A nanobody against a bacterial PAS domain-containing protein

The nanobody covers a mostly helical surface of a PAS domain-containing protein from Alphaproteobacteria, where aromatic and aliphatic side chains lie among basic residues and several aspartates. Nothing was tested at the bench: all structures and effects on binding are computed predictions.

Target sequence: MTVPLSDNCRWNAVIGADTALTNKQAGRILAYWNDLRGDRMAPPRSEVDPLDLFDFLPHLAMIKTADRGGDFQFSLIGTGLSKIYGLVTRQMVSQVDCWEPTREALEEGLRLCAAAKAPVHGEWGRMKTLKNVDVDIEVVLLPISEDGAEVSRILGFHIMEI

Starting nanobody: QVQLQESGGGLVQAGGSLRLSCTTSGLTFRYYGTSWFRQAPGEEREFVGAIRGGSGKTDYADSVKGRFTISRDNAKNTFYLQMNSLKTEDTAVYYCAADRLGGSRDPSLYDYWGQGTQVTVSS

Folding the sequences together gives this model.
Amino acid sequence: MTVPLSDNCRWNAVIGADTALTNKQAGRILAYWNDLRGDRMAPPRSEVDPLDLFDFLPHLAMIKTADRGGDFQFSLIGTGLSKIYGLVTRQMVSQVDCWEPTREALEEGLRLCAAAKAPVHGEWGRMKTLKNVDVDIEVVLLPISEDGAEVSRILGFHIMEI
Amino acid sequence: QVQLQESGGGLVQAGGSLRLSCTTSGLTFRYYGTSWFRQAPGEEREFVGAIRGGSGKTDYADSVKGRFTISRDNAKNTFYLQMNSLKTEDTAVYYCAADRLGGSRDPSLYDYWGQGTQVTVSS
């Protein structure tokens, strides 16, 4: 399912068999998540080891589901992502003071991931950093589940090109 | 420039043991993982086992579980594949591979490969 944001260069979609990720590192993060989960809907948070992801940490965020999937809360944010969202640890995503189309793209992707209980790929062209610098963002949003039924967190991987 | 070099291959009788080494150099990322794959003539490259760079978690193909063990020596930048209770069907060229995450069963995800070392298990 593809949900356009503002034009053809901004979208989120559930990852399927025909999905083509443009960045090889995004593909590696998706493969890592698939290896962890095996046949389950998603792995639990305890199986995600930050040392295995060390070289990717600046591009990663961990986001808790809140309000039964109606909102989300940053629990961890990589240093590279603060250019986009700011210093937002523990902030609700709906309340983040960043460029509104970027916040909306993230909210849309997170809601899609939680509702579909599946990985989401997004390409968010012509976004802006907090310093008003143009950036293109590729994102992969990966569900995390403690009970195997509901998405409790989402691991977000962001690649930014200026 | 990145180099992976396998060594330790050879001829061994069924039931025997052999240890392969993969020495790495030129890798610029801090926590890399490695995997071993093998390829018999006329067959596709088959996953053997992997070790993740950070956690050290291992994964093995069902055909080798309990017989093969992957380990590493970070001081020597070397990964080992200990192969015990060898069978004739273990005959293949063995390759080591590395990437930033490691641990994947999918060979297309690895940027760096060794040249391979032949293991022949005689009956």

Residues are numbered sequentially along each chain, not by an antibody scheme. In the starting CDR3, L101 rests against target R28, I29, Y32 and F56, D99 forms a salt bridge with target R28, and D111 pairs with target K24 and R28. In CDR2, R52 pairs with target D35, while G54 and S55 hydrogen-bond to target D52. In CDR1, R30 and Y31 lean on target F54. Each variant is built on and compared with the current lead, initially this design.

With L101I+S104I in CDR3, predicted affinity is higher. Binder I101 keeps the leucine's contacts and adds target L53, while I104 packs against target R28 and A31, where serine only grazed target D35. Extra nonpolar burial probably helps, though neither mutation can be credited alone. This variant becomes the current lead.

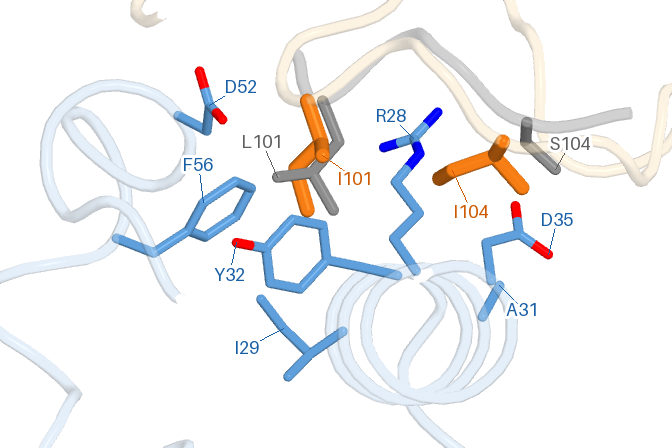
L101I+S104I near target R28, A31, Y32 and F56, with old side chains gray, new ones orange and target residues blue. Dashes in these pictures mark polar contacts in a single prediction; the text counts only contacts that most of the models share.

D99T+I104A is predicted to be deleterious. Binder position 99 trades its salt bridge with target R28 for a hydrogen bond, and A104 touches target D35 instead of R28 and A31. Contacts come and go elsewhere, but the gains apparently cannot offset the lost charge pairing and bulk.

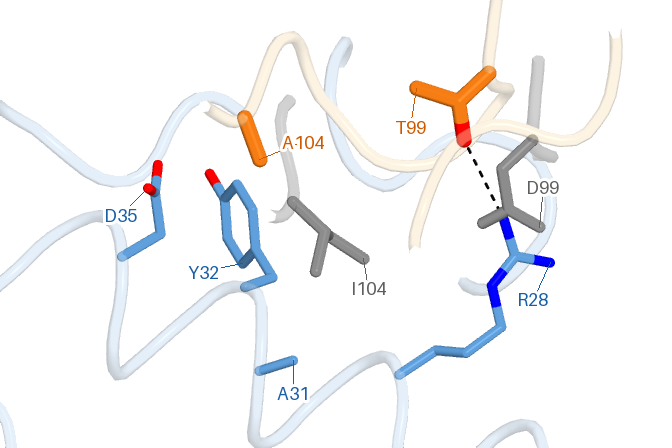
D99T+I104A beside target R28, A31 and D35.

D99T+S108T+D111P is expected to be a much weaker binder. It has no reliable predicted placement, so only the old contacts offer clues. Binder S108 merely brushed target K24, making the loss of both acids facing target R28 a likelier cause; proline may also distort CDR3.

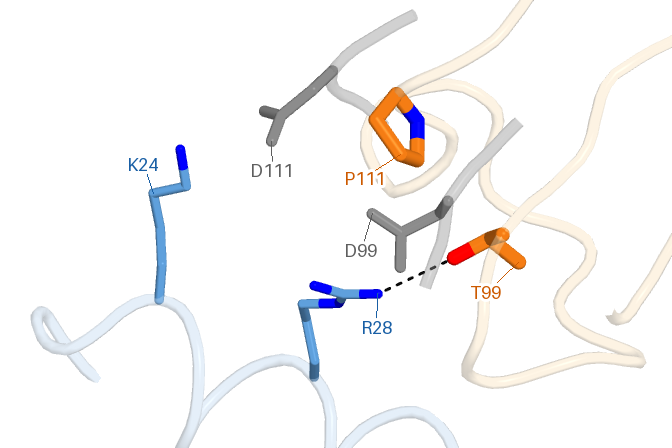
D99T and D111P beside target K24 and R28.

Predicted affinity is far lower for G54A+I101T, whose position on the target is uncertain. Threonine puts a hydroxyl where binder I101 met target I29, Y32, L53 and F56, plausibly a poor match. Alanine could also crowd CDR2 near target L51 and D52.

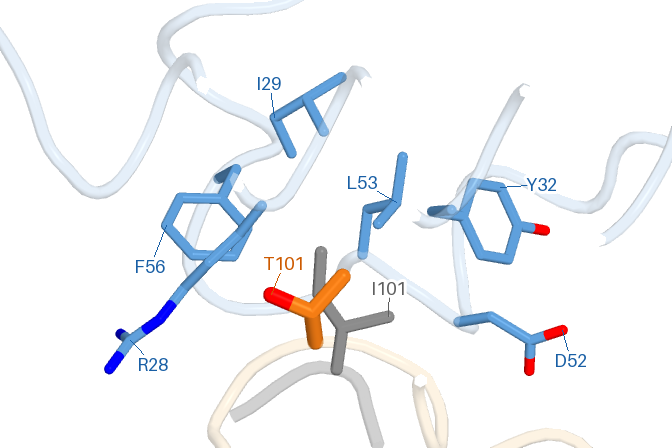
I101T among target I29, Y32, L53 and F56.

R52H+D111S is predicted to be strongly deleterious, and no convincing complex emerges. Binder R52 lay against target Y32 and D52, and histidine has less reach. Serine cannot replace the salt bridges from binder D111 to target K24 and R28. Either loss could matter.

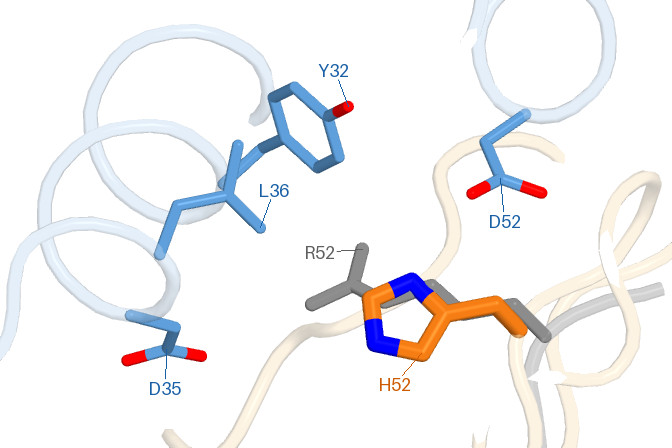
R52H overlaid on the current lead's pose, near target Y32, D35 and D52.

For G54M+I101V, predicted affinity is much lower, with no dependable binding geometry. Valine is a carbon smaller than isoleucine and may underfill the patch around target I29 and F56, while methionine adds bulk to CDR2 where glycine skimmed target L51 and D52.

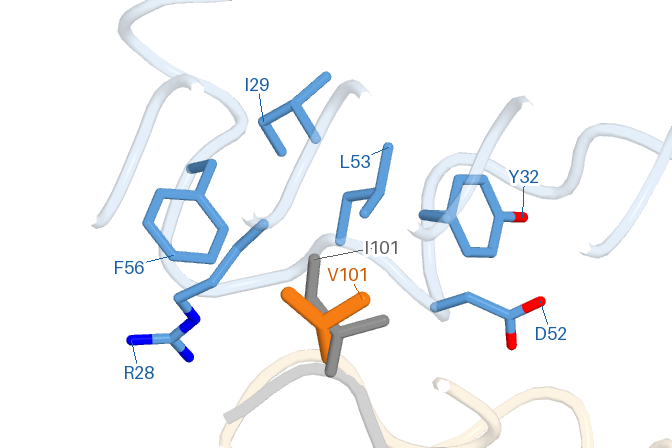
I101V among target I29, Y32, L53 and F56.

K57N+R105Y is expected to bind far more weakly and cannot be placed with confidence. Binder K57, in CDR2, lightly touched target S46 and E47, while R105, in CDR3, met target D35 through packing and a backbone hydrogen bond. Removing two positive charges near these acids may weaken attraction.

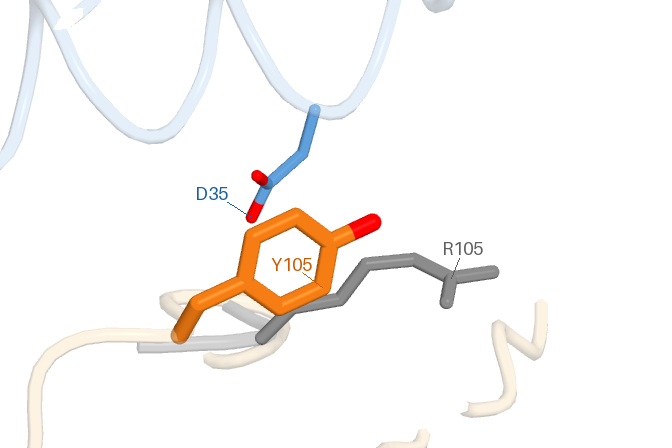
R105Y beside target D35.

R100E+I101V lowers predicted affinity. Binder R100 lay against target D55 and F56; glutamate leaves D55 for a salt bridge with target R28 and a hydrogen bond to Q25. Meanwhile, binder V101 keeps target Y32 and F56 but loses R28, I29 and L53. The new polar contacts seem not to repay the lost packing.

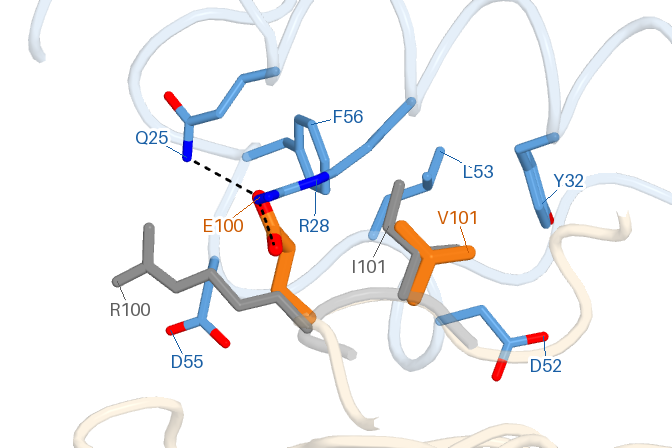
R100E+I101V near target Q25, R28, Y32, D55 and F56.

The pair R30L+I104N is predicted to be highly deleterious and leaves the binding mode unresolved. Asparagine is polar and may suit target A31 and the hydrocarbon stem of R28 less than isoleucine does. Binder R30's contact with target F54 could also suffer.

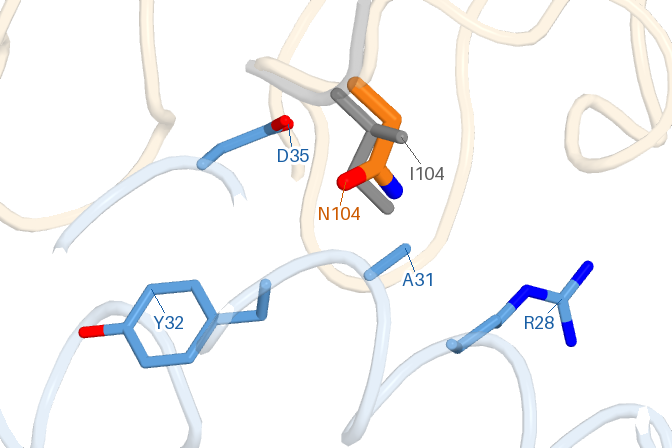
I104N near target R28, A31, Y32 and D35.

G53S+D99E+L109I is expected to be a stronger binder. Binder S53 now grazes target L51 and D52, while E99 and I109 preserve their predecessors' interactions with target R28. Elsewhere, binder R52 gains a salt bridge with target D35, and I104 gains packing against target Y32 and D35. Binder Y31, R52 and R100 lose contact with target F54, Y32 and F56, respectively, so the contacts single out no cause. All three mutations join the current lead.

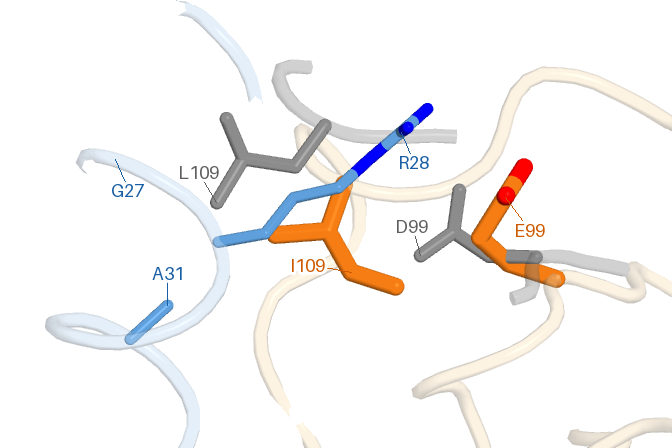
D99E and L109I beside target G27, R28 and A31.

T34G+R100K is predicted to be beneficial. Binder K100 keeps the arginine's salt bridge with target D55 and also packs against F56, perhaps because its slimmer, flexible chain suits both neighbours. Binder position 34, in CDR1, makes no steady target contact before or after, though an indirect effect is possible. Both mutations are carried forward.

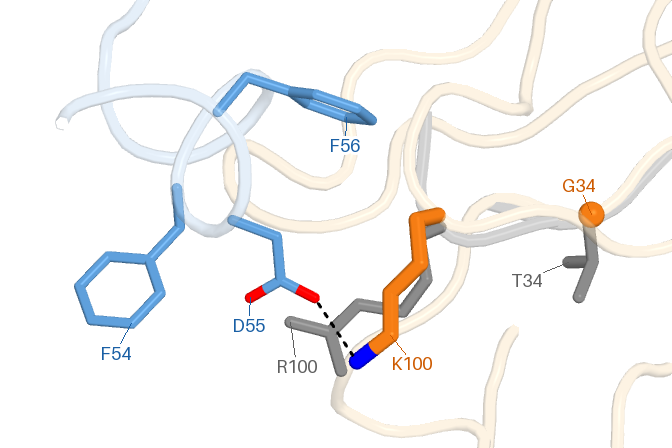
T34G+R100K with target F54, D55 and F56.

With R52G+G54I, predicted affinity is far lower and the bound arrangement is uncertain. Glycine removes the binder side chain that bridged target D35 and D52. Branched isoleucine may also disturb the backbone hydrogen bond from binder G54 to target D52.

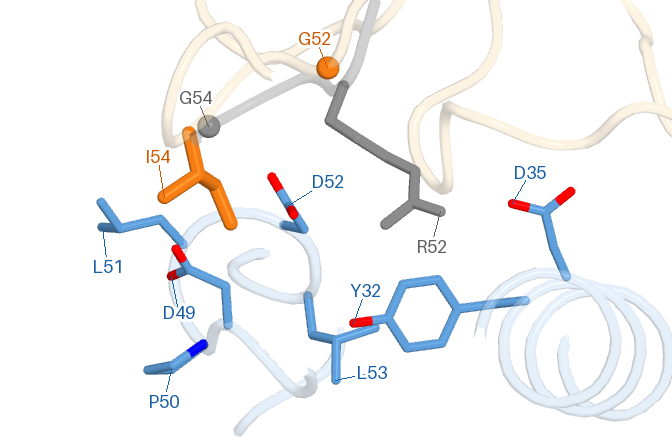
R52G+G54I overlaid on the current lead's pose, near target D35, L51 and D52.

R52L+E99W+R105S is expected to be a far weaker binder, and it finds no trustworthy orientation. Uncharged residues cannot sustain the salt bridges from binder R52 to target D35 and D52, or from binder E99 to target R28. That likely hurts, as may replacing binder R105 beside target D35.

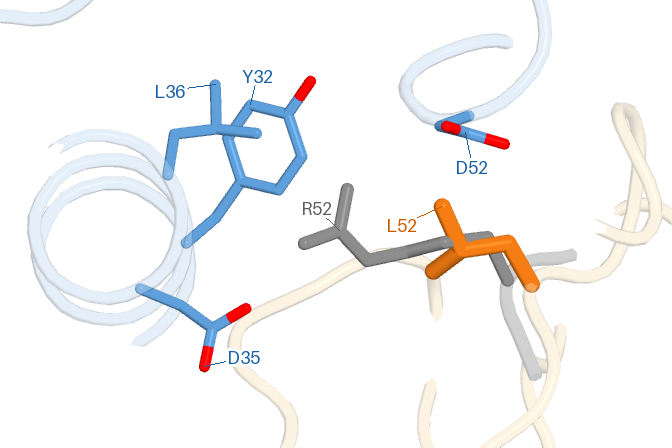
R52L overlaid on the current lead's pose, near target Y32, D35 and D52.

I104S+I109L, which restores two starting residues, is predicted to be strongly deleterious. Binder S104 loses the packing against target A31, Y32 and D35, and L109 retains only its backbone hydrogen bond to target R28. Binder R52, I101 and R105 also lose contacts, suggesting that one or both replaced isoleucines steady the wider interface.

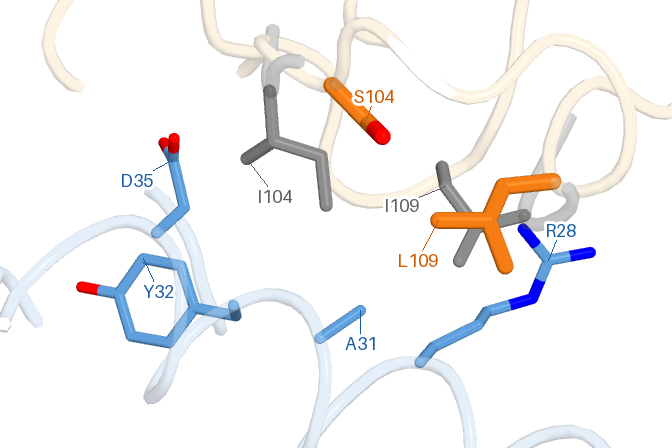
I104S+I109L near target R28, A31, Y32 and D35.

Predicted affinity is much lower for R52Y+S53R+D106Q. Binder Y52 packs against target Y32 and D52 but forfeits the arginine's salt bridges, while Q106 stays peripheral. Binder R53 gains a salt bridge with target D55, apparently too little compensation, especially as binder E99 and I101 also lose some packing.

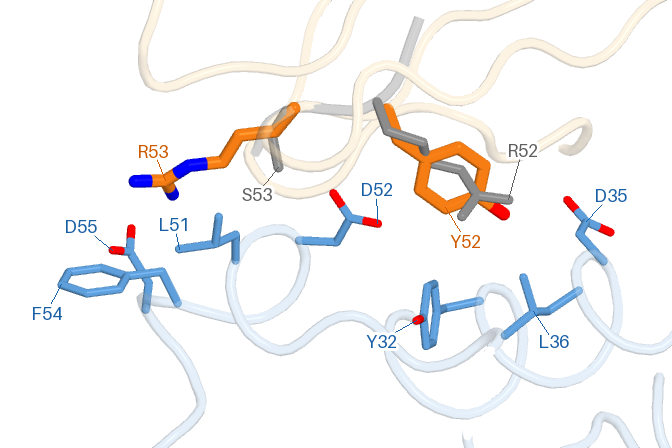
R52Y and S53R near target Y32, D35, D52 and D55.

S55N+G103R is expected to bind much more weakly, with no well-defined complex. Binder S55 touched target D49 and hydrogen-bonded to D52, a geometry that the larger asparagine may not reproduce. Binder G103 had no steady target contact, but arginine could reshape CDR3.

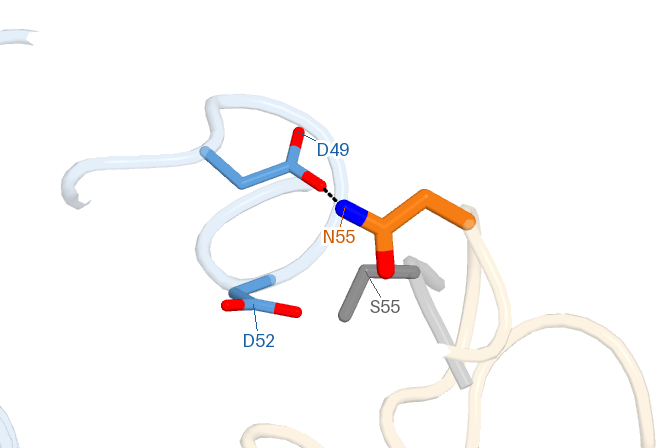
S55N beside target D49 and D52.

R52A+G54P is predicted to be severely deleterious, and its placement is unreliable. Alanine cannot pair with target D35 or D52. Proline restricts the backbone and lacks an amide hydrogen, which may disrupt the bond binder G54 made to target D52.

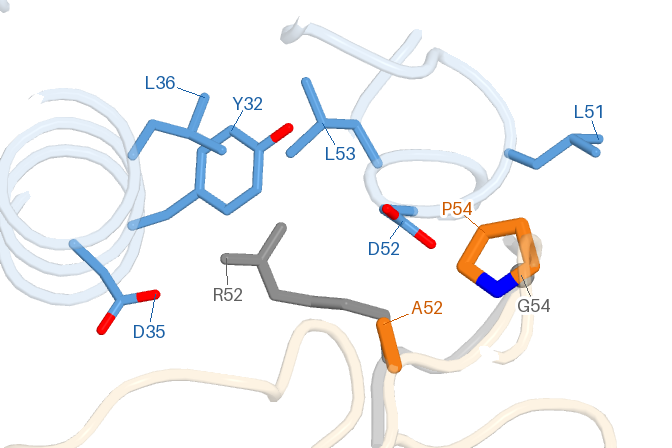
R52A+G54P overlaid on the current lead's pose, near target D35, L51 and D52.

For I101E+G103N, predicted affinity is far lower and no credible bound structure results. A carboxylate in place of binder I101 would face target I29, Y32 and F56, where burying a charge is probably costly. Losing glycine at binder position 103 may add strain.

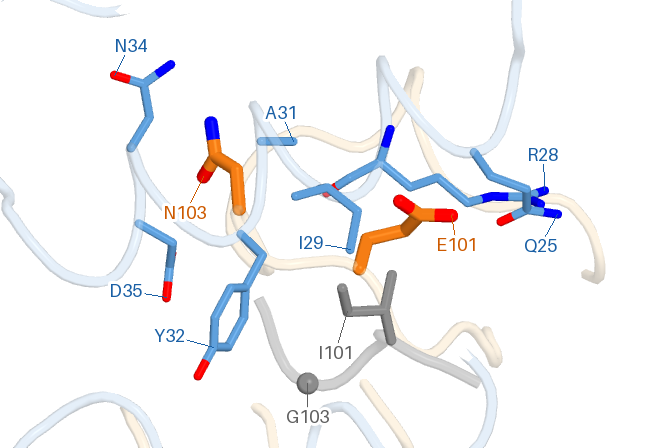
I101E+G103N overlaid on the current lead's pose, near target R28, I29 and Y32.

The best design overall carries T34G+G53S+D99E+R100K+L101I+S104I+L109I. Its predicted affinity is far higher than that of the starting nanobody, and its interface is modelled with confidence.

Final sequence: QVQLQESGGGLVQAGGSLRLSCTTSGLTFRYYGGSWFRQAPGEEREFVGAIRSGSGKTDYADSVKGRFTISRDNAKNTFYLQMNSLKTEDTAVYYCAAEKIGGIRDPSIYDYWGQGTQVTVSS

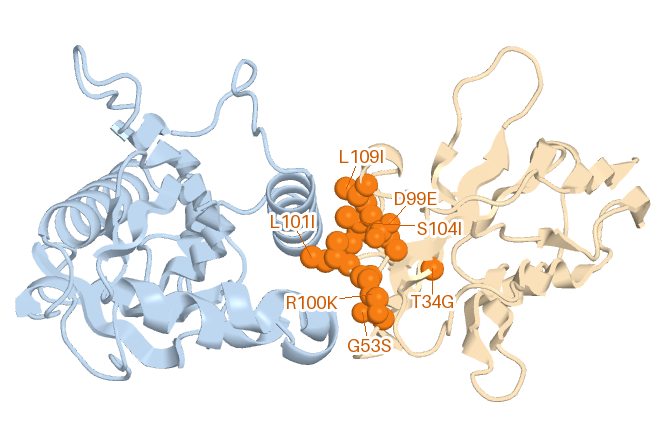
The final complex, with the target pale blue, the binder pale orange and side chains that differ from the start as orange spheres.

Against this target, the predictions favor a nonpolar CDR3 core: isoleucine at binder position 101 against target I29, Y32 and F56, at 104 against target A31 and Y32, and at 109 along target R28. Around it they favor complementary charges, with binder E99 and D111 facing target R28, D111 also reaching target K24, and binder K100 facing target D55. In CDR2, they favor R52 spanning target D35 and D52, with the small binder residues G54 and S55 hydrogen-bonding to target D52. Binder D59 remains near target D35, a possible repulsion that no mutation at that position tests.

The predictions argue against smaller or polar residues at binder positions 101 and 104, removing the charges at 52, 99 or 111, and replacing glycine at 54. Because every variant combines mutations, these preferences are inferred from recurring patterns rather than isolated effects.